Reshaping a minibinder for a DinB family protein

A glutamine sits partway along one helix of the target, with leucines to one side and acidic residues to the other. The target is a DinB family protein from Flavobacteriaceae, possibly a single domain of it, and a 69-residue minibinder meets it with two helices. Every structure and outcome here is a computer's prediction, not a laboratory measurement.

Target sequence: MLKQATNQNLEYLEDILNQLNDDQFSRSLEILSKSTIGMHVRHILEFYTCLINAVKRNDVVDYDSRVRDTSLESSTLNCLNTIQNISEFLDGVNEDIDMKLRVNYALASNKEGDETITINTSLHRELQYNIEHAVHHLAIIKIGIRSLEDSFNLDENFGVAASTIRNKNACAQ

Starting binder: SEERIRKAKEIFKANREERKGVRRITDLLRELAREAGAGEEVFREIDGLQREIYGSFRELMSLVVELAA

Co-folded model of the target and the binder:
């Protein structure tokens, strides 16, 4: 179930947010190409929030125009609060909702102007996208945390895709 | 202050465990409703009550954030 997979990834985030202080959270780390753990957490949470807002408002999903909240890369407490809001919404939502997604084909340079199209999607499909997006950022976050201190308690499946876990279990035979 | 933030995180951690407990209760209640042959309105009632409890937890956590600021 996609709600269960989302909740598992959110619990992984809660675990690290309870163990990190705000200084560690916002520290530029060379191993992350000078990005911070906070930047990666913010990215996960803003994407989920963008999707949820689109559902609540019966609106087009547009991750490029998502609301930015810089407190999500500086305050572990604000992240914990945001995670709770996401988890609460997902517990009550029907995944079988048709939606629209805005897609931008622009290159970074944009001298020819950006082109946007709107495609059909669903809450089910967007949750799958957000799960994979979160897994990739969690893997980066894991690297950052391990560079700080060995005392952090991380589940072995933190930042590991479900398909990878299944392959490990199958190969044990 | 760092002390207030630490206390706030203790409360968030406790809240996480309480939310899991609520989910456990409502999942068991859904099982009981199935065994009893309950209609769809009973399942909607369970969902509504769970949402109300989580809404109250959300309000508590909003206050926690405000007090830790």

Swaps are always in the binder. Each variant is built on and compared with the current lead, initially the starting design.

1. Q: In the binder's first helix, Phe12 rests against the target's Leu77, Leu80 and Asn81. What does F12Q do? A: The variant is expected to be a weaker binder and is dropped. Gln12 packs only against Leu80, and the binder's Met61 loses touch with the target's Gln84. A polar amide probably covers the leucines less well than an aromatic ring.

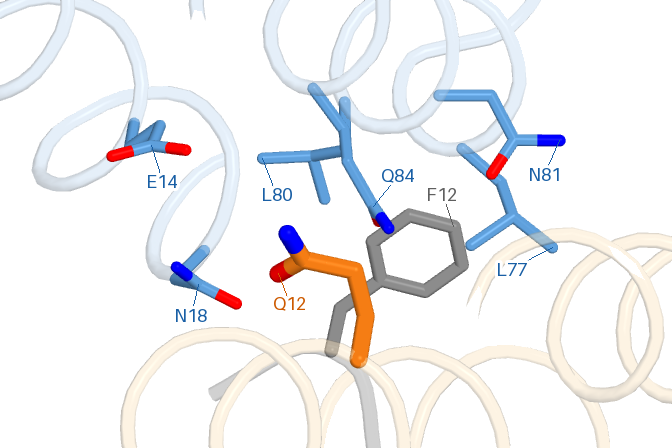
F12Q near the target's Leu77, Leu80 and Asn81, with the old side chain gray, the new one orange and target residues blue. Each close-up shows one of several predicted models, with close polar atoms joined by dashes; the description keeps to bonds found in a majority of the models.

2. Q: On the second helix, Arg58 lies against the target's Asn85 and forms a salt bridge with Glu88, while Val65 touches Asn81. How does R58Q+V65L fare? A: Predicted affinity is much higher, making this the current lead. Gln58 hydrogen-bonds to Glu88, and Leu65 reaches Leu77 as well as Asn81. The binder's Ile5 and Lys9 also settle against Leu77. Fuller burial of that leucine may explain the gain, though neither swap is tested alone.

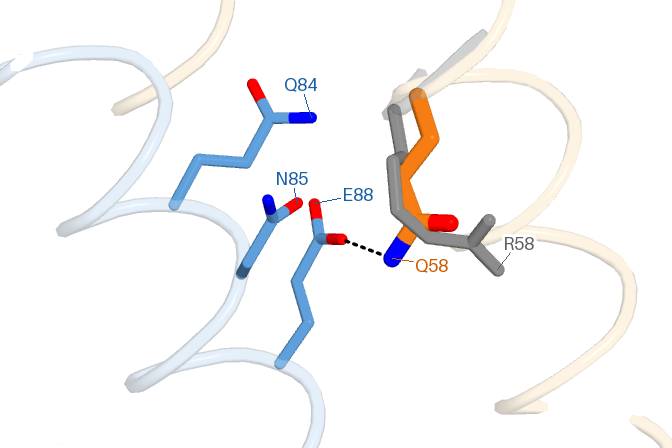
R58Q beside the target's Gln84, Asn85 and Glu88.

3. Q: In the first helix, Asn15 hydrogen-bonds to the target's Gln84, and Arg19 pairs with Glu14, hydrogen-bonds to Ser87 and lies along Ser87 and Glu88. What follows from N15S+R19H? A: The calculation favors the pair, and both swaps carry forward. Ser15 keeps the Gln84 bond, while His19 keeps the packing and hydrogen-bonds to Asp91. The binder's Arg16 gains contact with Gln84 and Ser87, perhaps because its shorter neighbors leave it room.

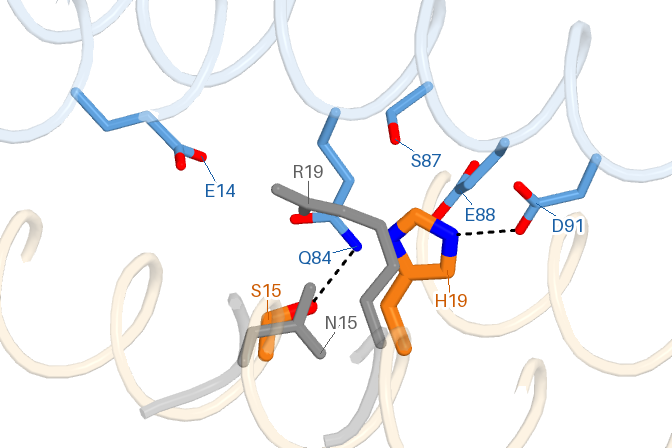
N15S and R19H among the target's Glu14, Gln84, Ser87, Glu88 and Asp91.

4. Q: The binder's Phe12 covers the target's Leu77, Leu80 and Asn81, and Ser15 bonds to Gln84. What about F12R+S15Q? A: This is computed to be highly unfavorable, so the current lead stays. Arg12 hydrogen-bonds to Gln84 and the Leu80 backbone but packs only on Leu80, and Gln15 merely grazes the target. The new polar bonds apparently cannot repay the lost ring and serine contacts.

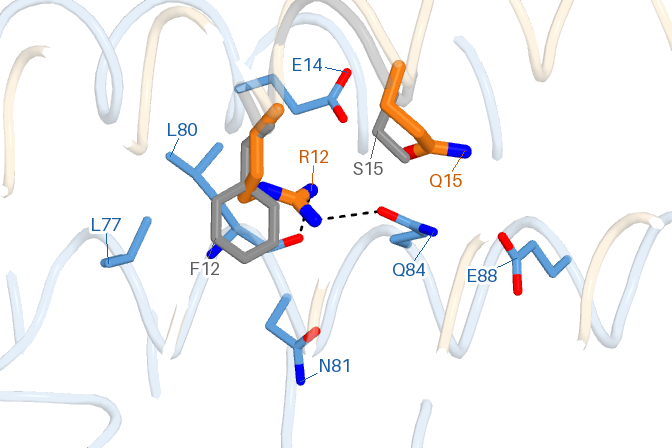
F12R and S15Q facing the target's Leu77, Leu80, Asn81, Gln84 and Glu88.

5. Q: Arg16, in the first helix, forms a salt bridge with the target's Glu14 and contacts Gln84 and Ser87. Tyr54, in the second, lies on Glu88 and Asp91, hydrogen-bonding to the latter. What does R16E+Y54R bring? A: A much weaker binder is expected, and the variant is discarded. Its placement is too uncertain to read contacts from. Repulsion between Glu16 and the target's Glu14 is plausible, but losing the tyrosine could also matter.

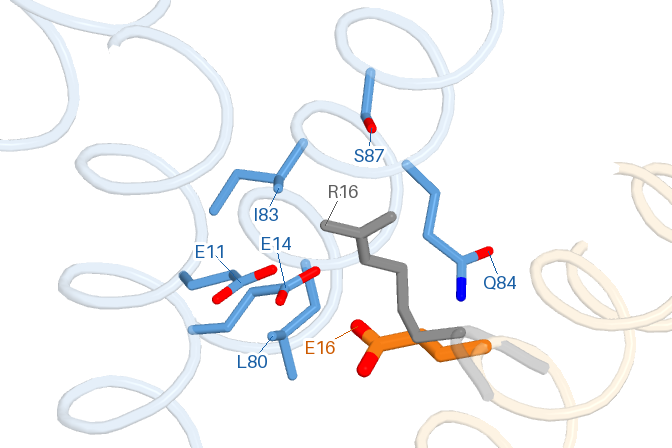
R16E near the target's Glu11, Glu14, Gln84 and Ser87.

6. Q: The binder's His19 sits against the target's Ser87 and Glu88 and bonds to Asp91. What happens when H19R restores the original residue? A: Predicted affinity is far lower, so histidine stays. Arg19 forms salt bridges with Glu14 and Glu88, but the Asp91 bond goes, and the binder's Arg16 and Arg23 both let go of Ser87. This lone swap suggests that a compact ring fits here better than a long cation that disturbs its neighbors.

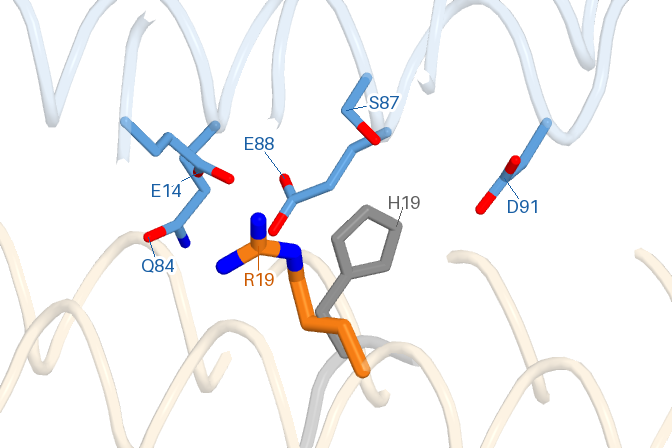
H19R amid the target's Glu14, Gln84, Ser87, Glu88 and Asp91.

7. Q: The binder's Ser15 bonds to the target's Gln84, and Gln50, in the second helix, only brushes Asp91 and Gly92. How does S15N+Q50R compare? A: The calculation strongly disfavors it, and neither swap is kept. Asn15 still bonds to Gln84, and Arg50 remains peripheral. The binder's Ile5 and Lys9 slip off Leu77, and Arg16 off Gln84. A small shift of the helix is possible, but the swapped residues' own contacts do not explain the drop.

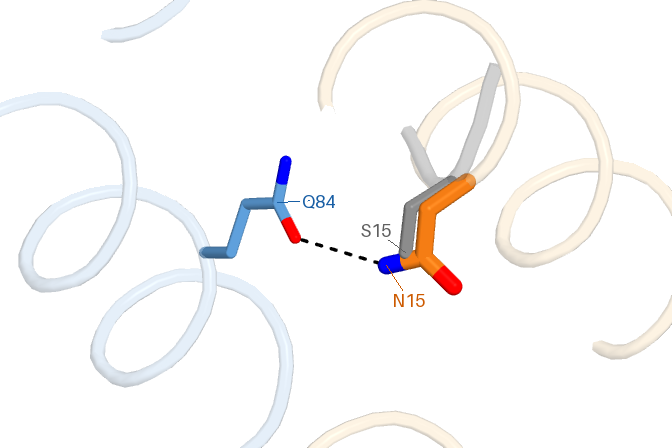
S15N next to the target's Gln84.

8. Q: Along the first helix, Phe12 lies on the target's Leu77, Leu80 and Asn81, while Arg23 bonds to Ser87 and pairs with Asp91. Where does F12I+R23H land? A: It is expected to be a far weaker binder and is set aside. Ile12 reaches only Leu80, and His23 touches Asp91 without the salt bridge or the Ser87 bond. Hydrophobicity alone seems not to replace the ring's breadth, although either swap could drive the loss.

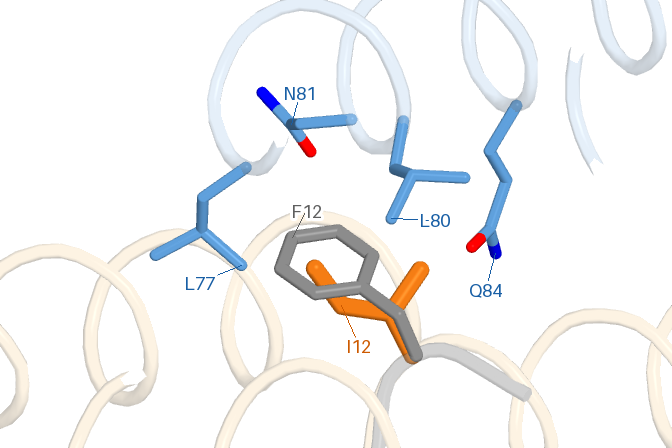
F12I against the target's Leu77, Leu80, Asn81 and Gln84.

9. Q: Lys9, early in the first helix, hydrogen-bonds to the target's Thr76 and the backbone of Leu17 and Leu20, and lies along Leu77 and Leu80. What is the effect of K9Q? A: It is computed to be very unfavorable, and lysine remains. Gln9 makes only glancing contact. It probably lacks the reach and the charged tip to engage those backbone oxygens while covering the leucines.

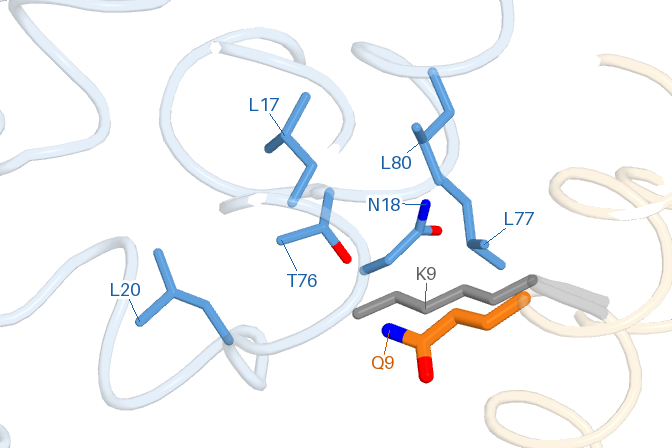
K9Q near the target's Leu17, Leu20, Thr76, Leu77 and Leu80.

10. Q: In the second helix, Met61 now just skims the target's Asn81 and Gln84. What comes of M61R? A: Predicted affinity is higher, and the variant becomes the current lead. Arg61 packs against Asn81 and Gln84, hydrogen-bonds to both and to Asn85, and forms a salt bridge with Glu88. Backbone hydrogen bonds also link the binder's Ser15 and Arg16 with Gln84. Unlike methionine, arginine offers donors and positive charge, which likely suit this row of amides ending in an acid.

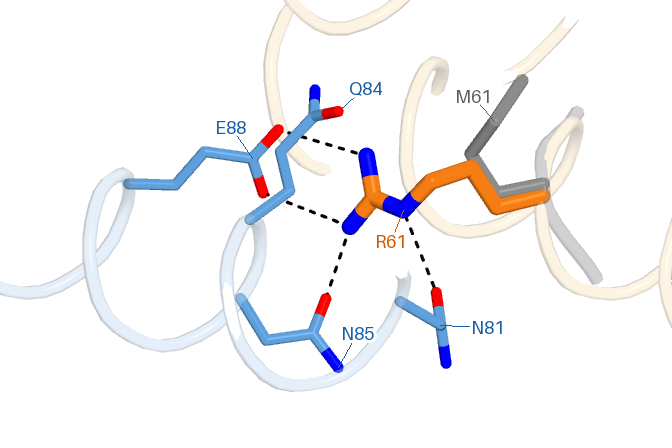
M61R alongside the target's Asn81, Gln84, Asn85 and Glu88.

11. Q: The binder's Arg16 engages the target's Glu14, Gln84 and Ser87, and Arg23 engages Ser87 and Asp91. How does R16K+R23N do? A: The variant is disfavored by the calculation and goes no further. Lys16 retains only the Glu14 salt bridge, Asn23 only hydrogen-bonds to Asp91, and the binder's Tyr54 loses Asp91. Arginine's broad tip may link several partners in a way these replacements cannot.

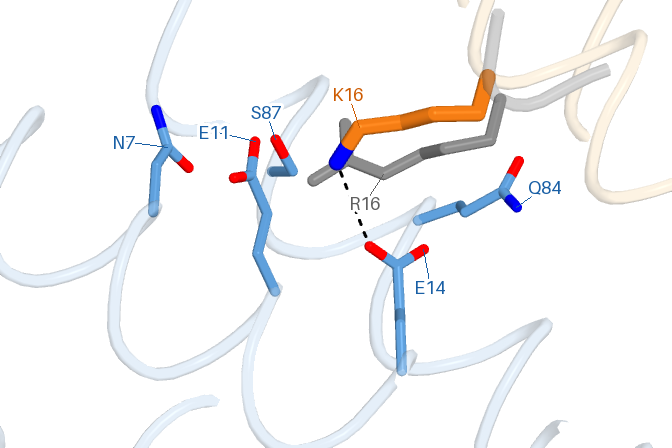
R16K near the target's Glu14, Gln84 and Ser87.

12. Q: The binder's Ser15 bonds to the target's Gln84, and Leu65, late in the second helix, packs against Leu77 and Asn81. What results from S15H+L65T? A: A weaker binder is expected, leaving the current lead in place. His15 keeps a bond to Gln84, but the backbone links from positions 15 and 16 vanish, and Thr65 hardly reaches the target. Crowding at 15, thinner cover over Leu77, or both may be responsible.

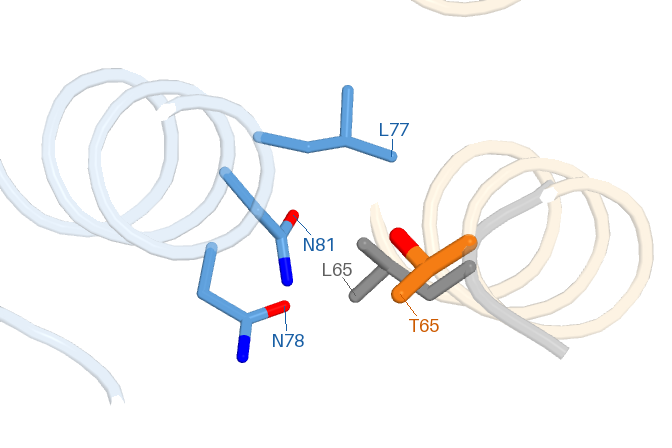
L65T opposite the target's Leu77, Asn78 and Asn81.

13. Q: In the first helix, Ala8 touches the target's Leu77, and Arg16 spans Glu14, Gln84 and Ser87. What does A8E+R16M do? A: Predicted affinity is much lower, and the pair is dropped. Glu8 still touches Leu77, putting a charge beside a nonpolar surface. Met16 packs on Glu14 and Gln84 but loses the salt bridge and hydrogen bonds. Either mismatch could be costly.

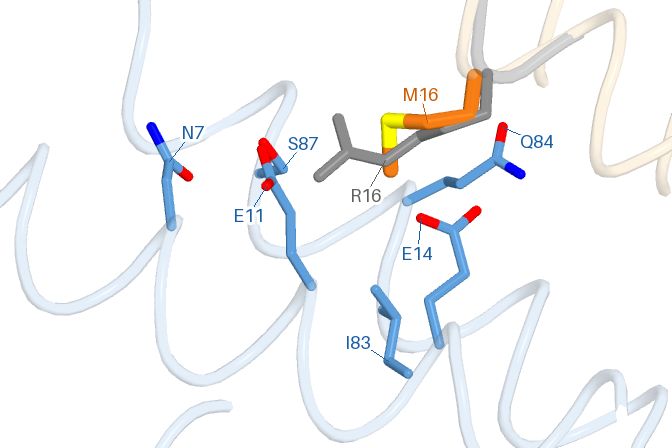
R16M beside the target's Glu14, Gln84 and Ser87.

14. Q: The binder's Arg16 pairs with the target's Glu14 and bonds to Gln84 and Ser87, while Ala68, near the binder's end, grazes Leu77. What about R16Q+A68L? A: The combination is computed to be unfavorable and is not kept. Gln16 preserves the packing without the polar links, and Leu68 still only grazes Leu77. The lost arginine interactions seem the likelier cause, though the swaps are not separated.

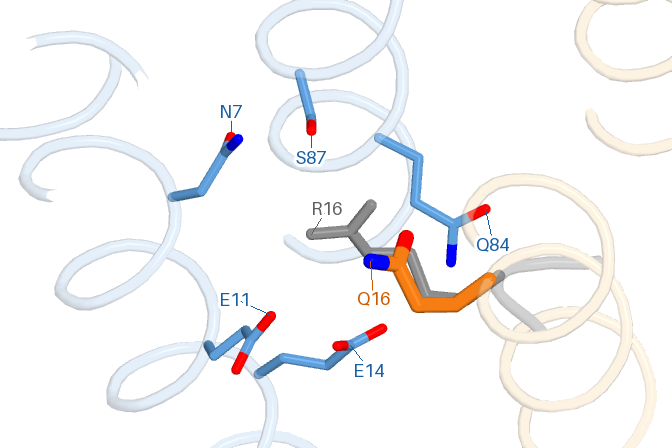
R16Q facing the target's Glu14, Gln84 and Ser87.

15. Q: Arg16 contacts the target's Glu14, Gln84 and Ser87, and one turn along, the binder's Lys20 forms a salt bridge with Glu11. How does R16Y+K20E fare? A: The calculation heavily disfavors it, so the current lead holds. Tyr16 hydrogen-bonds to Glu11 and packs on Glu11, Glu14 and Gln84, but the binder's Ser15 loses its bonds to Gln84. Both salt bridges disappear and Glu20 sits near Glu11, so poor charge matching probably contributes.

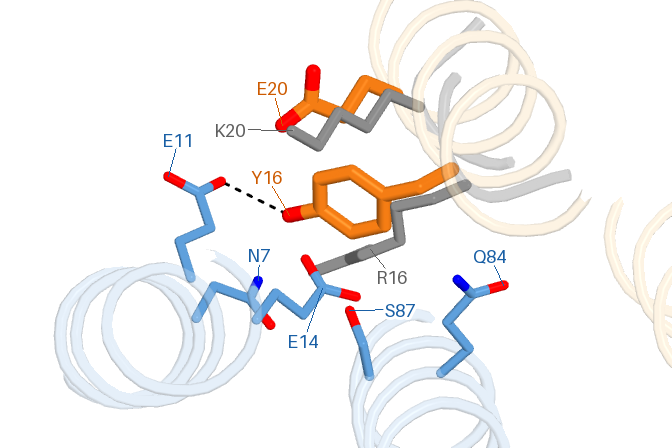
R16Y and K20E near the target's Glu11, Glu14, Gln84 and Ser87.

The best design is variant 10, carrying N15S+R19H+R58Q+M61R+V65L. Its interface is confidently modelled, and it is expected to be a much stronger binder than the start.

Final binder: SEERIRKAKEIFKASREEHKGVRRITDLLRELAREAGAGEEVFREIDGLQREIYGSFQELRSLVLELAA

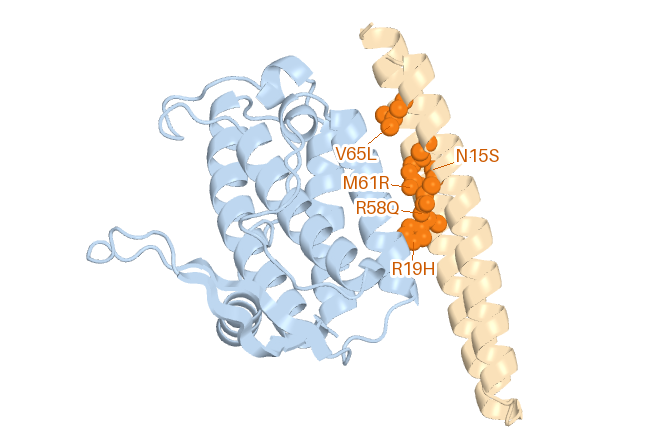
The whole final complex, with the target pale blue, the binder pale orange and side chains that differ from the start as orange spheres.

The predictions favor nonpolar cover over the target's Leu77 and Leu80, centered on an aromatic ring at binder position 12 and flanked by Ile5, Ala8 and Leu65. They favor lysine at 9 to reach the target's backbone at Leu17 and Leu20, compact histidine at 19 to meet Asp91, and arginine at 61 along Asn81, Gln84, Asn85 and Glu88.

With less certainty, since these positions change only in pairs, they favor small serine at 15 against Gln84, glutamine at 58 by Glu88, tyrosine at 54 over Glu88 and Asp91, and Arg16, Lys20 and Arg23 opposite the target's Glu14, Glu11 and Asp91, respectively. They argue against giving up the ring at 12, shortening the lysine at 9, placing acids opposite the target's glutamates, or adding a salt bridge that costs neighboring residues their contacts.